# Shaping a minibinder against 8-oxo-dGTP diphosphatase

The starting design is a largely helical minibinder of 82 residues, and it has no clearly defined position on its target, the 8-oxo-dGTP diphosphatase from Paenibacillus. All structures and outcomes here are computed, and none has been measured.

Target sequence: MIRARMIATALLFHDNDLLMMKRSLTRTLSPGLWAAVGGHLEAEEINDPETAVLREIHEETGLLPEEITGLRLQYILIRLNQKEVRQQFIYTARSARRDVSLTEEGELHWIPREKVLDREIPFIFHRLLEHYFAHGPSRHVWVGTAGYDSEGIPTVHWTELADPQQV

Starting binder: MSRGRGGDLTREDIERLVRMVLRVVAEFLRGEPVPDVTFDDVIDYLPAKIFEDEKFLDLLRDEEARRRFMEEFRRQLRELRR

Modelled complex:
């Protein structure tokens, strides 16, 4: 049986810096690796990943929705392993302020854009960040499907998700 | 370079690759029964820089090498949980 897991993630910026979290070594998910703010959708949020991402931002940083501007869905990242289909909604947004809470999930750091890819980041999210920094914000959502090439190296294929009624 | 040359990875190569990977992913797998841990579980959480290791790339290209890796990985994971 293959289960579904839904995740909302924020690429949250202040000026040229991306907010990243270095996960605690005692956490069960990606210990010691760098990630963006985010988490699983709650049952009541299944149709509303925007609500989920704002909740996760508040829980992990203390930032309120009114302190967030330009919130926009930029990516849907889809991946399958033997256990689950993982669907991740990635938003870009800007924070009004830099002072964020340190007390909840790990260490939060504002990382200059040019230093982000120097961090130890899980490979699929690393691929997403490469794509974002190379292409910048898009008018359309990108759909990324994660897979493996003929040598078994992880890769992501990107397709623009255009609204056919807005042709 | 020839595909299917997993015999080129020594026991020492496999043990090094396992230590490198286990250090990164052990806490994620804390609740999983050891026999249920798969290569897919391991690879999902690896940082991009691991895919620059030539011996790790050789592992990805060879199913026999991946079986040897997973045998050693499960052995070390069980020891870690002792």

Each mutant is made from, and compared with, the current lead, meaning the best design so far. Replacements are always in the binder.

## 1. F39Y and K49R

With no reliable contacts to go on, what should we expect from F39Y in helix 3 together with K49R in helix 4?

Computed binding goes up sharply, and this mutant becomes the current lead. Y39 only grazes target Y148, while R49 rests against target E120 and forms a salt bridge with it. Arginine's broad, charged tip may suit that carboxylate, but this pair alone cannot tell us which replacement deserves the credit.

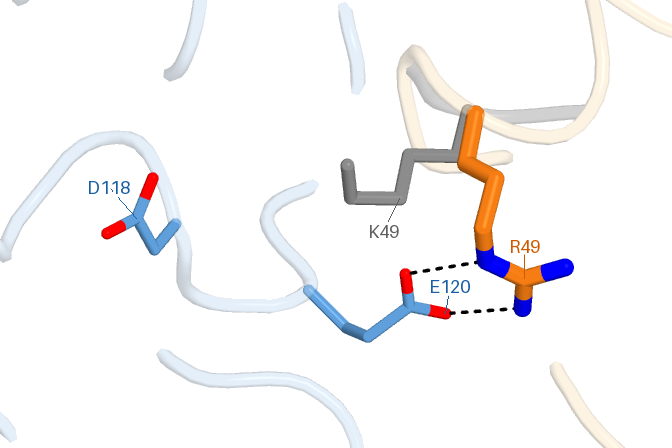
K49R near target D118 and E120, with the old side chain gray, the new one orange and target residues blue. Only one of the repeated predictions is pictured each time, with dashes for its possible hydrogen bonds; the text goes by what most predictions agree on, which may be fewer bonds.

## 2. L46T

Loop residue L46 makes a backbone-to-backbone hydrogen bond with target F123. What does L46T do to a contact like that?

The replacement is expected to hurt badly, and the binder can no longer be placed reliably. Threonine is smaller, polar and branched near the main chain, so it may disturb the loop shape that presents this bond.

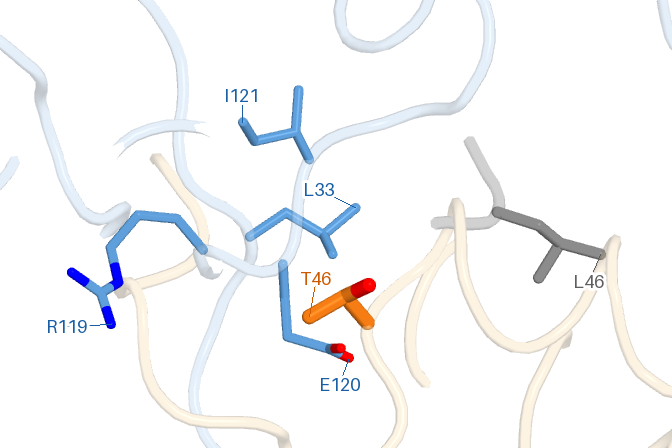
L46T, overlaid on the earlier design's pose, with target L33, R119, E120 and I121.

## 3. A26E and R49L

A26 in helix 2 has no lasting contact with the target, whereas R49 pairs with target E120. How do A26E and R49L fare together?

Computed binding drops steeply, and no dependable arrangement of the complex emerges. Leucine cannot form the salt bridge, which is a plausible cause, though the new charge at position 26 may contribute.

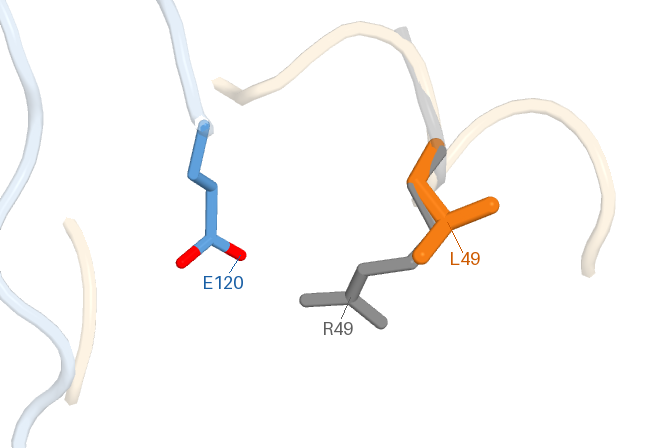
R49L beside target E120.

## 4. L57E

In helix 5, L57 lies against target I153. What follows when L57E puts a charge there?

Predicted binding falls a long way. E57 finds no steady partner, and binder D40 loses its salt bridge to target R79 and its packing against Y148. The isoleucine probably needs a nonpolar neighbor, and losing one seems to unsettle other parts of the interface.

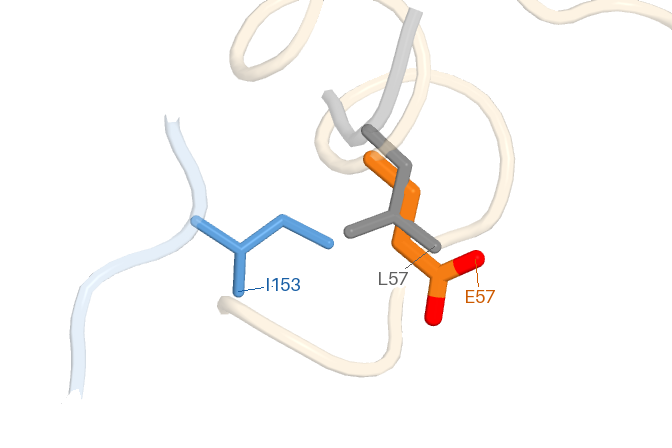
L57E beside target I153.

## 5. F28E

F28 in helix 2 leans on target R23 and L33. What happens when F28E trades its ring for an acid?

This is expected to help, and the mutant takes over as the current lead. E28 still touches both residues and adds a salt bridge to target R23, while binder D41 gains a hydrogen bond to target N81. Glutamate likely suits this mixed patch by offering a short carbon chain to the leucine and a charge to the arginine.

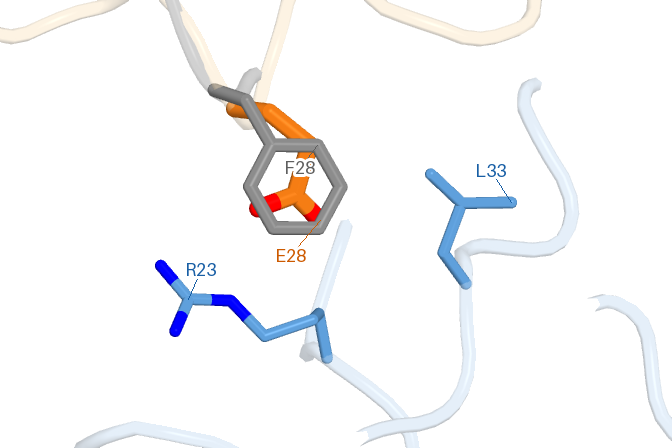
F28E with target R23 and L33.

## 6. D40E

D40 in helix 3 forms a salt bridge with target R79, sits against N81 and Y148, and hydrogen-bonds to Y148 and the Q82 backbone. Does the extra carbon of D40E matter?

It does: computed binding goes down. E40 merely brushes N81, Q82 and Y148, and binder D44 loses its salt bridge to target R86. Since the charge is unchanged, the site appears to require aspartate's shorter reach.

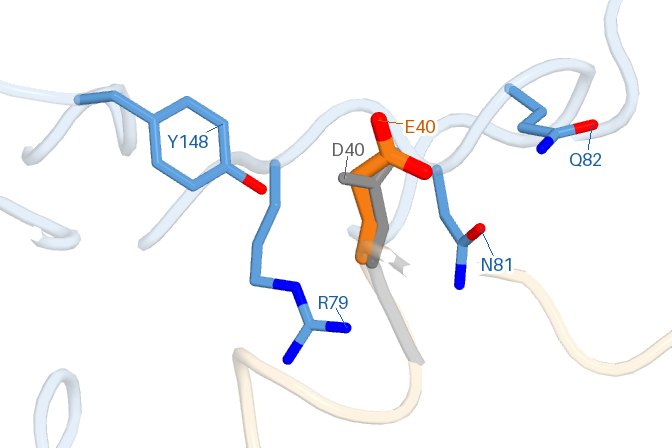
D40E among target R79, N81, Q82 and Y148.

## 7. T38Q and D41S

Loop residue T38 hydrogen-bonds to target N81 and touches Q82. D41 in helix 3 also bonds to N81 and pairs with target R86. What comes of combining T38Q and D41S?

The pair is expected to hurt greatly, and the binder's placement becomes uncertain. Removing the acid that faces R86 could explain this, as could the longer side chain at position 38.

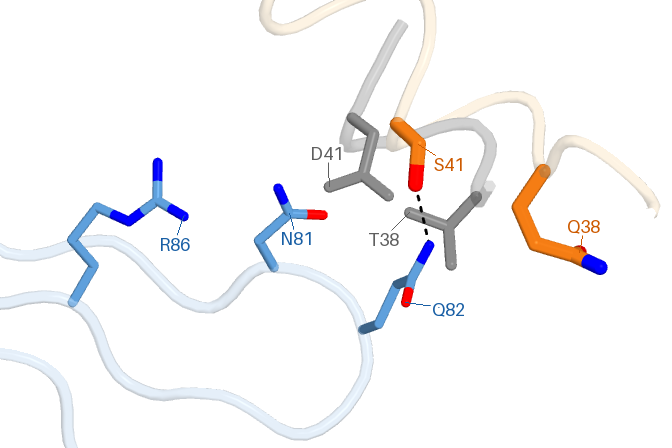
T38Q and D41S with target N81, Q82 and R86.

## 8. D41Y

Suppose only D41 changes, the partner of target N81 and R86. How does D41Y fare?

Computed binding goes far down. Y41 rests on N81 but makes neither the hydrogen bond nor the salt bridge, and binder D40 loses its pairing with target R79 and its packing against Y148. A bulky, neutral ring seems poorly matched to this positively charged patch.

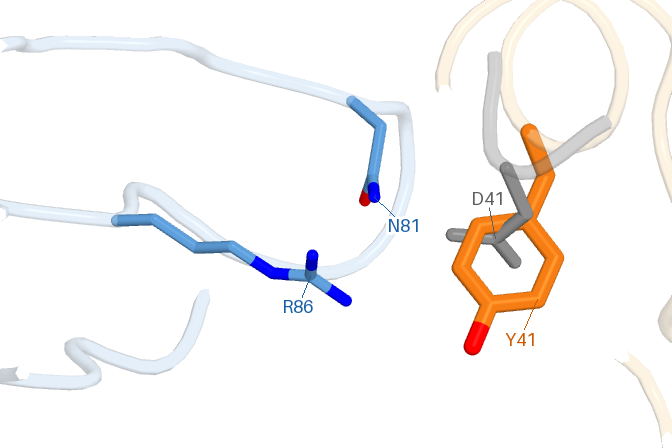
D41Y with target N81 and R86.

## 9. Y45L

Y45 in helix 3 makes only glancing contact with target L33 and P122. Will Y45L make a difference?

Yes, computed binding goes up, and the replacement joins the current lead. L45 touches the same residues just as lightly, while binder D40 gains packing against target Q82. The local contacts do not explain the gain, though a smaller side chain might let the helix settle differently.

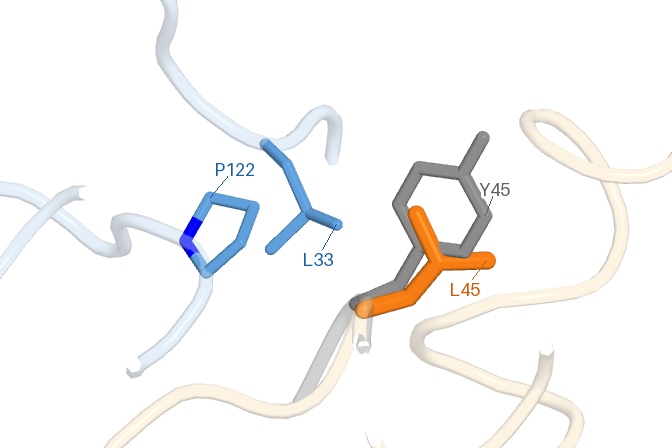
Y45L with target L33 and P122.

## 10. R49K

R49 lies against target E120 in a salt bridge. What if R49K restores the original lysine?

The return is expected to hurt. K49 keeps both the packing and the salt bridge, but binder F51 loses contact with target I153. Arginine may hold helix 4 in a better position, which suggests that K49R supplies some of the first mutant's gain.

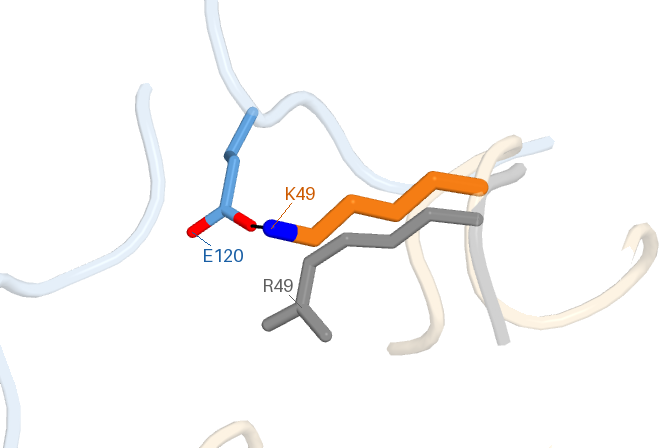
R49K beside target E120.

## 11. E32I

E32, in a loop, just skims target K83. What is the effect of making it nonpolar with E32I?

Computed binding holds about level, so the current lead stays. I32 skims K83 too, suggesting that the charge here contributes little. Binder D41 loses its hydrogen bond to target N81 at no evident cost.

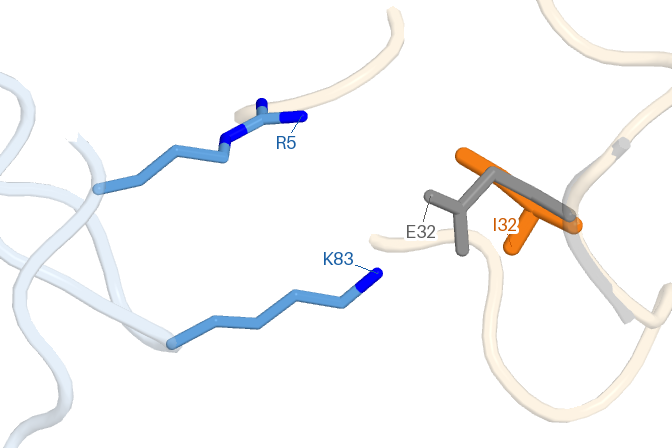
E32I with target R5 and K83.

## 12. D40S and P47S

D40 engages target R79, N81, Q82 and Y148, while loop residue P47 sits against target L33 and E120. Where do D40S and P47S take us?

They bring a large fall in computed binding, with no well-defined complex. Serine lacks aspartate's charge and proline's rigidity, so either replacement, or both, could be responsible.

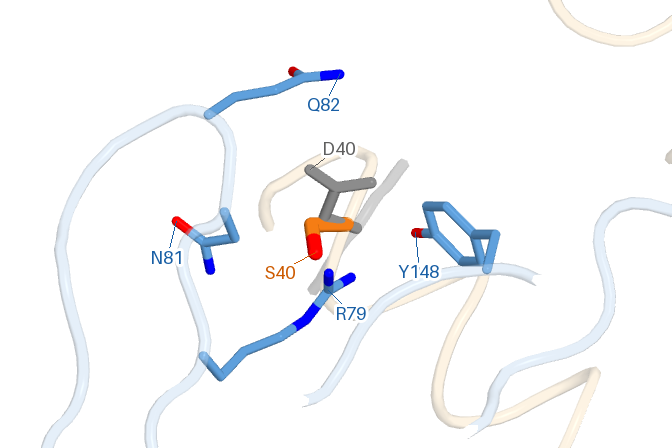
D40S, overlaid on the earlier design's pose, with target R79, N81, Q82 and Y148.

## 13. D41E and L60P

In the current lead, D41 hydrogen-bonds to target N81 and forms salt bridges with K83 and R86. L60 in helix 5 covers target G152 and I153. What do D41E and L60P do together?

They are expected to hurt severely, and the binder has no settled position. Proline may disrupt helix 5, and glutamate may overreach at position 41, but the effects cannot be separated here.

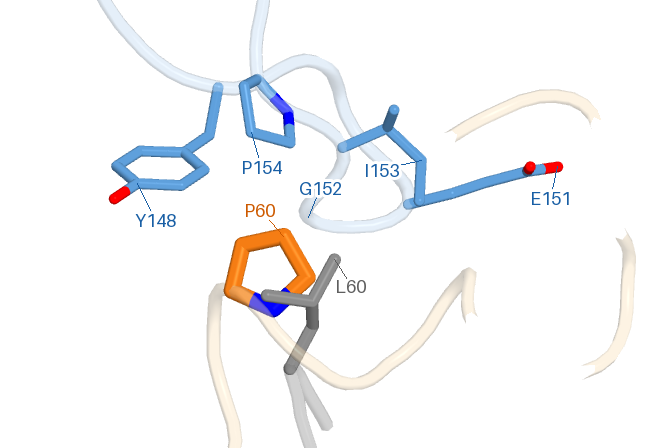
L60P with target Y148, E151, G152, I153 and P154.

## 14. D44E

D44 in helix 3 forms salt bridges with target R79 and R86. How does the interface respond to D44E?

Computed binding declines. E44 retains only R86, and binder D40 loses its own bridge to R79 along with its packing against target Q82 and Y148. These acids seem to work as a closely fitted network, in which lengthening one displaces another.

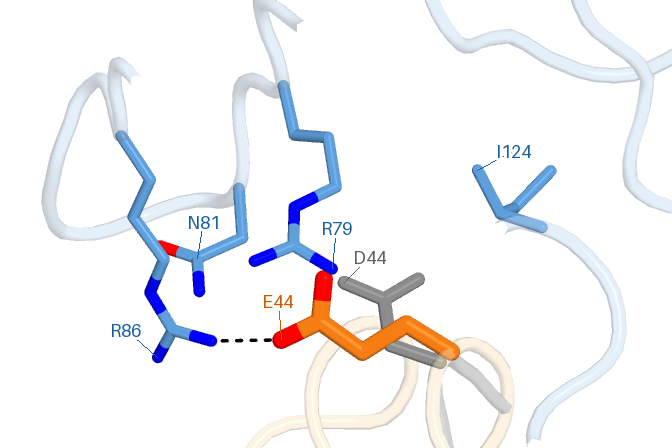
D44E with target R79, N81, R86 and I124.

## 15. L46Y and L80V

L46 bonds through its backbone to target F123, while L80 in helix 6 makes no consistent target contact. What should we expect of L46Y with L80V?

Predicted binding goes down heavily, and no convincing placement remains. Given the result for L46T, the loop may depend on leucine's shape, although an effect of L80V on the binder's fold cannot be excluded.

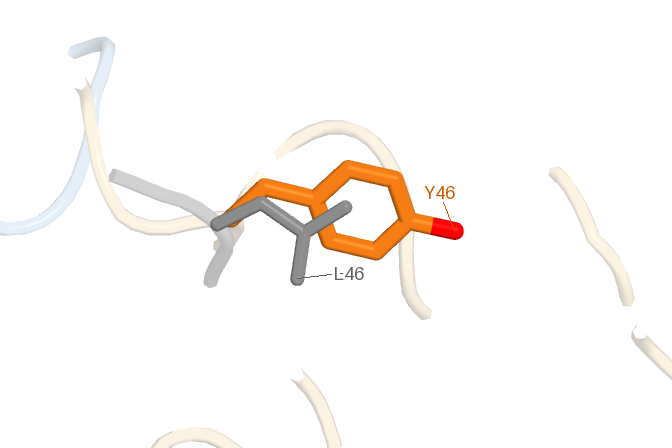
L46Y, with no target residue near enough to be drawn.

## What the target wants from a binder

The best design overall is mutant 9, which carries F28E, F39Y, Y45L and K49R. Its computed binding is far above that of the start, and its interface is predicted with confidence.

Final binder: MSRGRGGDLTREDIERLVRMVLRVVAEELRGEPVPDVTYDDVIDLLPARIFEDEKFLDLLRDEEARRRFMEEFRRQLRELRR

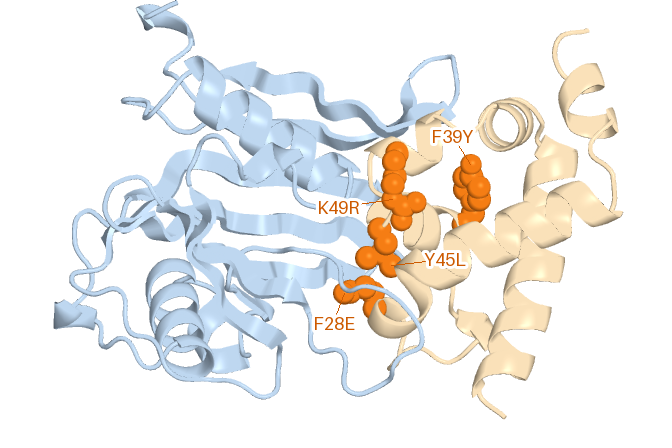
The whole final complex, with the target pale blue, the binder pale orange and side chains that differ from the start as orange spheres.

The predictions favor short acids on helix 3, where binder D40, D41 and D44 meet the positive patch of target R79, K83 and R86. Aspartate does better than glutamate at positions 40 and 44, and far better than tyrosine at 41. Other charge pairs call for longer side chains: glutamate at 28 for target R23, and arginine in preference to lysine at 49 for target E120. Binder R61 also pairs with target E151, though no mutant tests it.

The predictions also favor nonpolar side chains around target I153, supplied by binder F51, L57 and L60, with the clearest evidence at 57. Leucine is preferred to tyrosine at 45, and to threonine at 46, whose backbone bonds to target F123.

The changes to avoid, by these predictions, are lengthening or removing the helix 3 aspartates, placing an acid against target I153, and probably reshaping the loop at 46 and 47 or putting proline in helix 5. Even a replacement that keeps the charge can lower computed binding here, so side-chain length and shape deserve equal attention.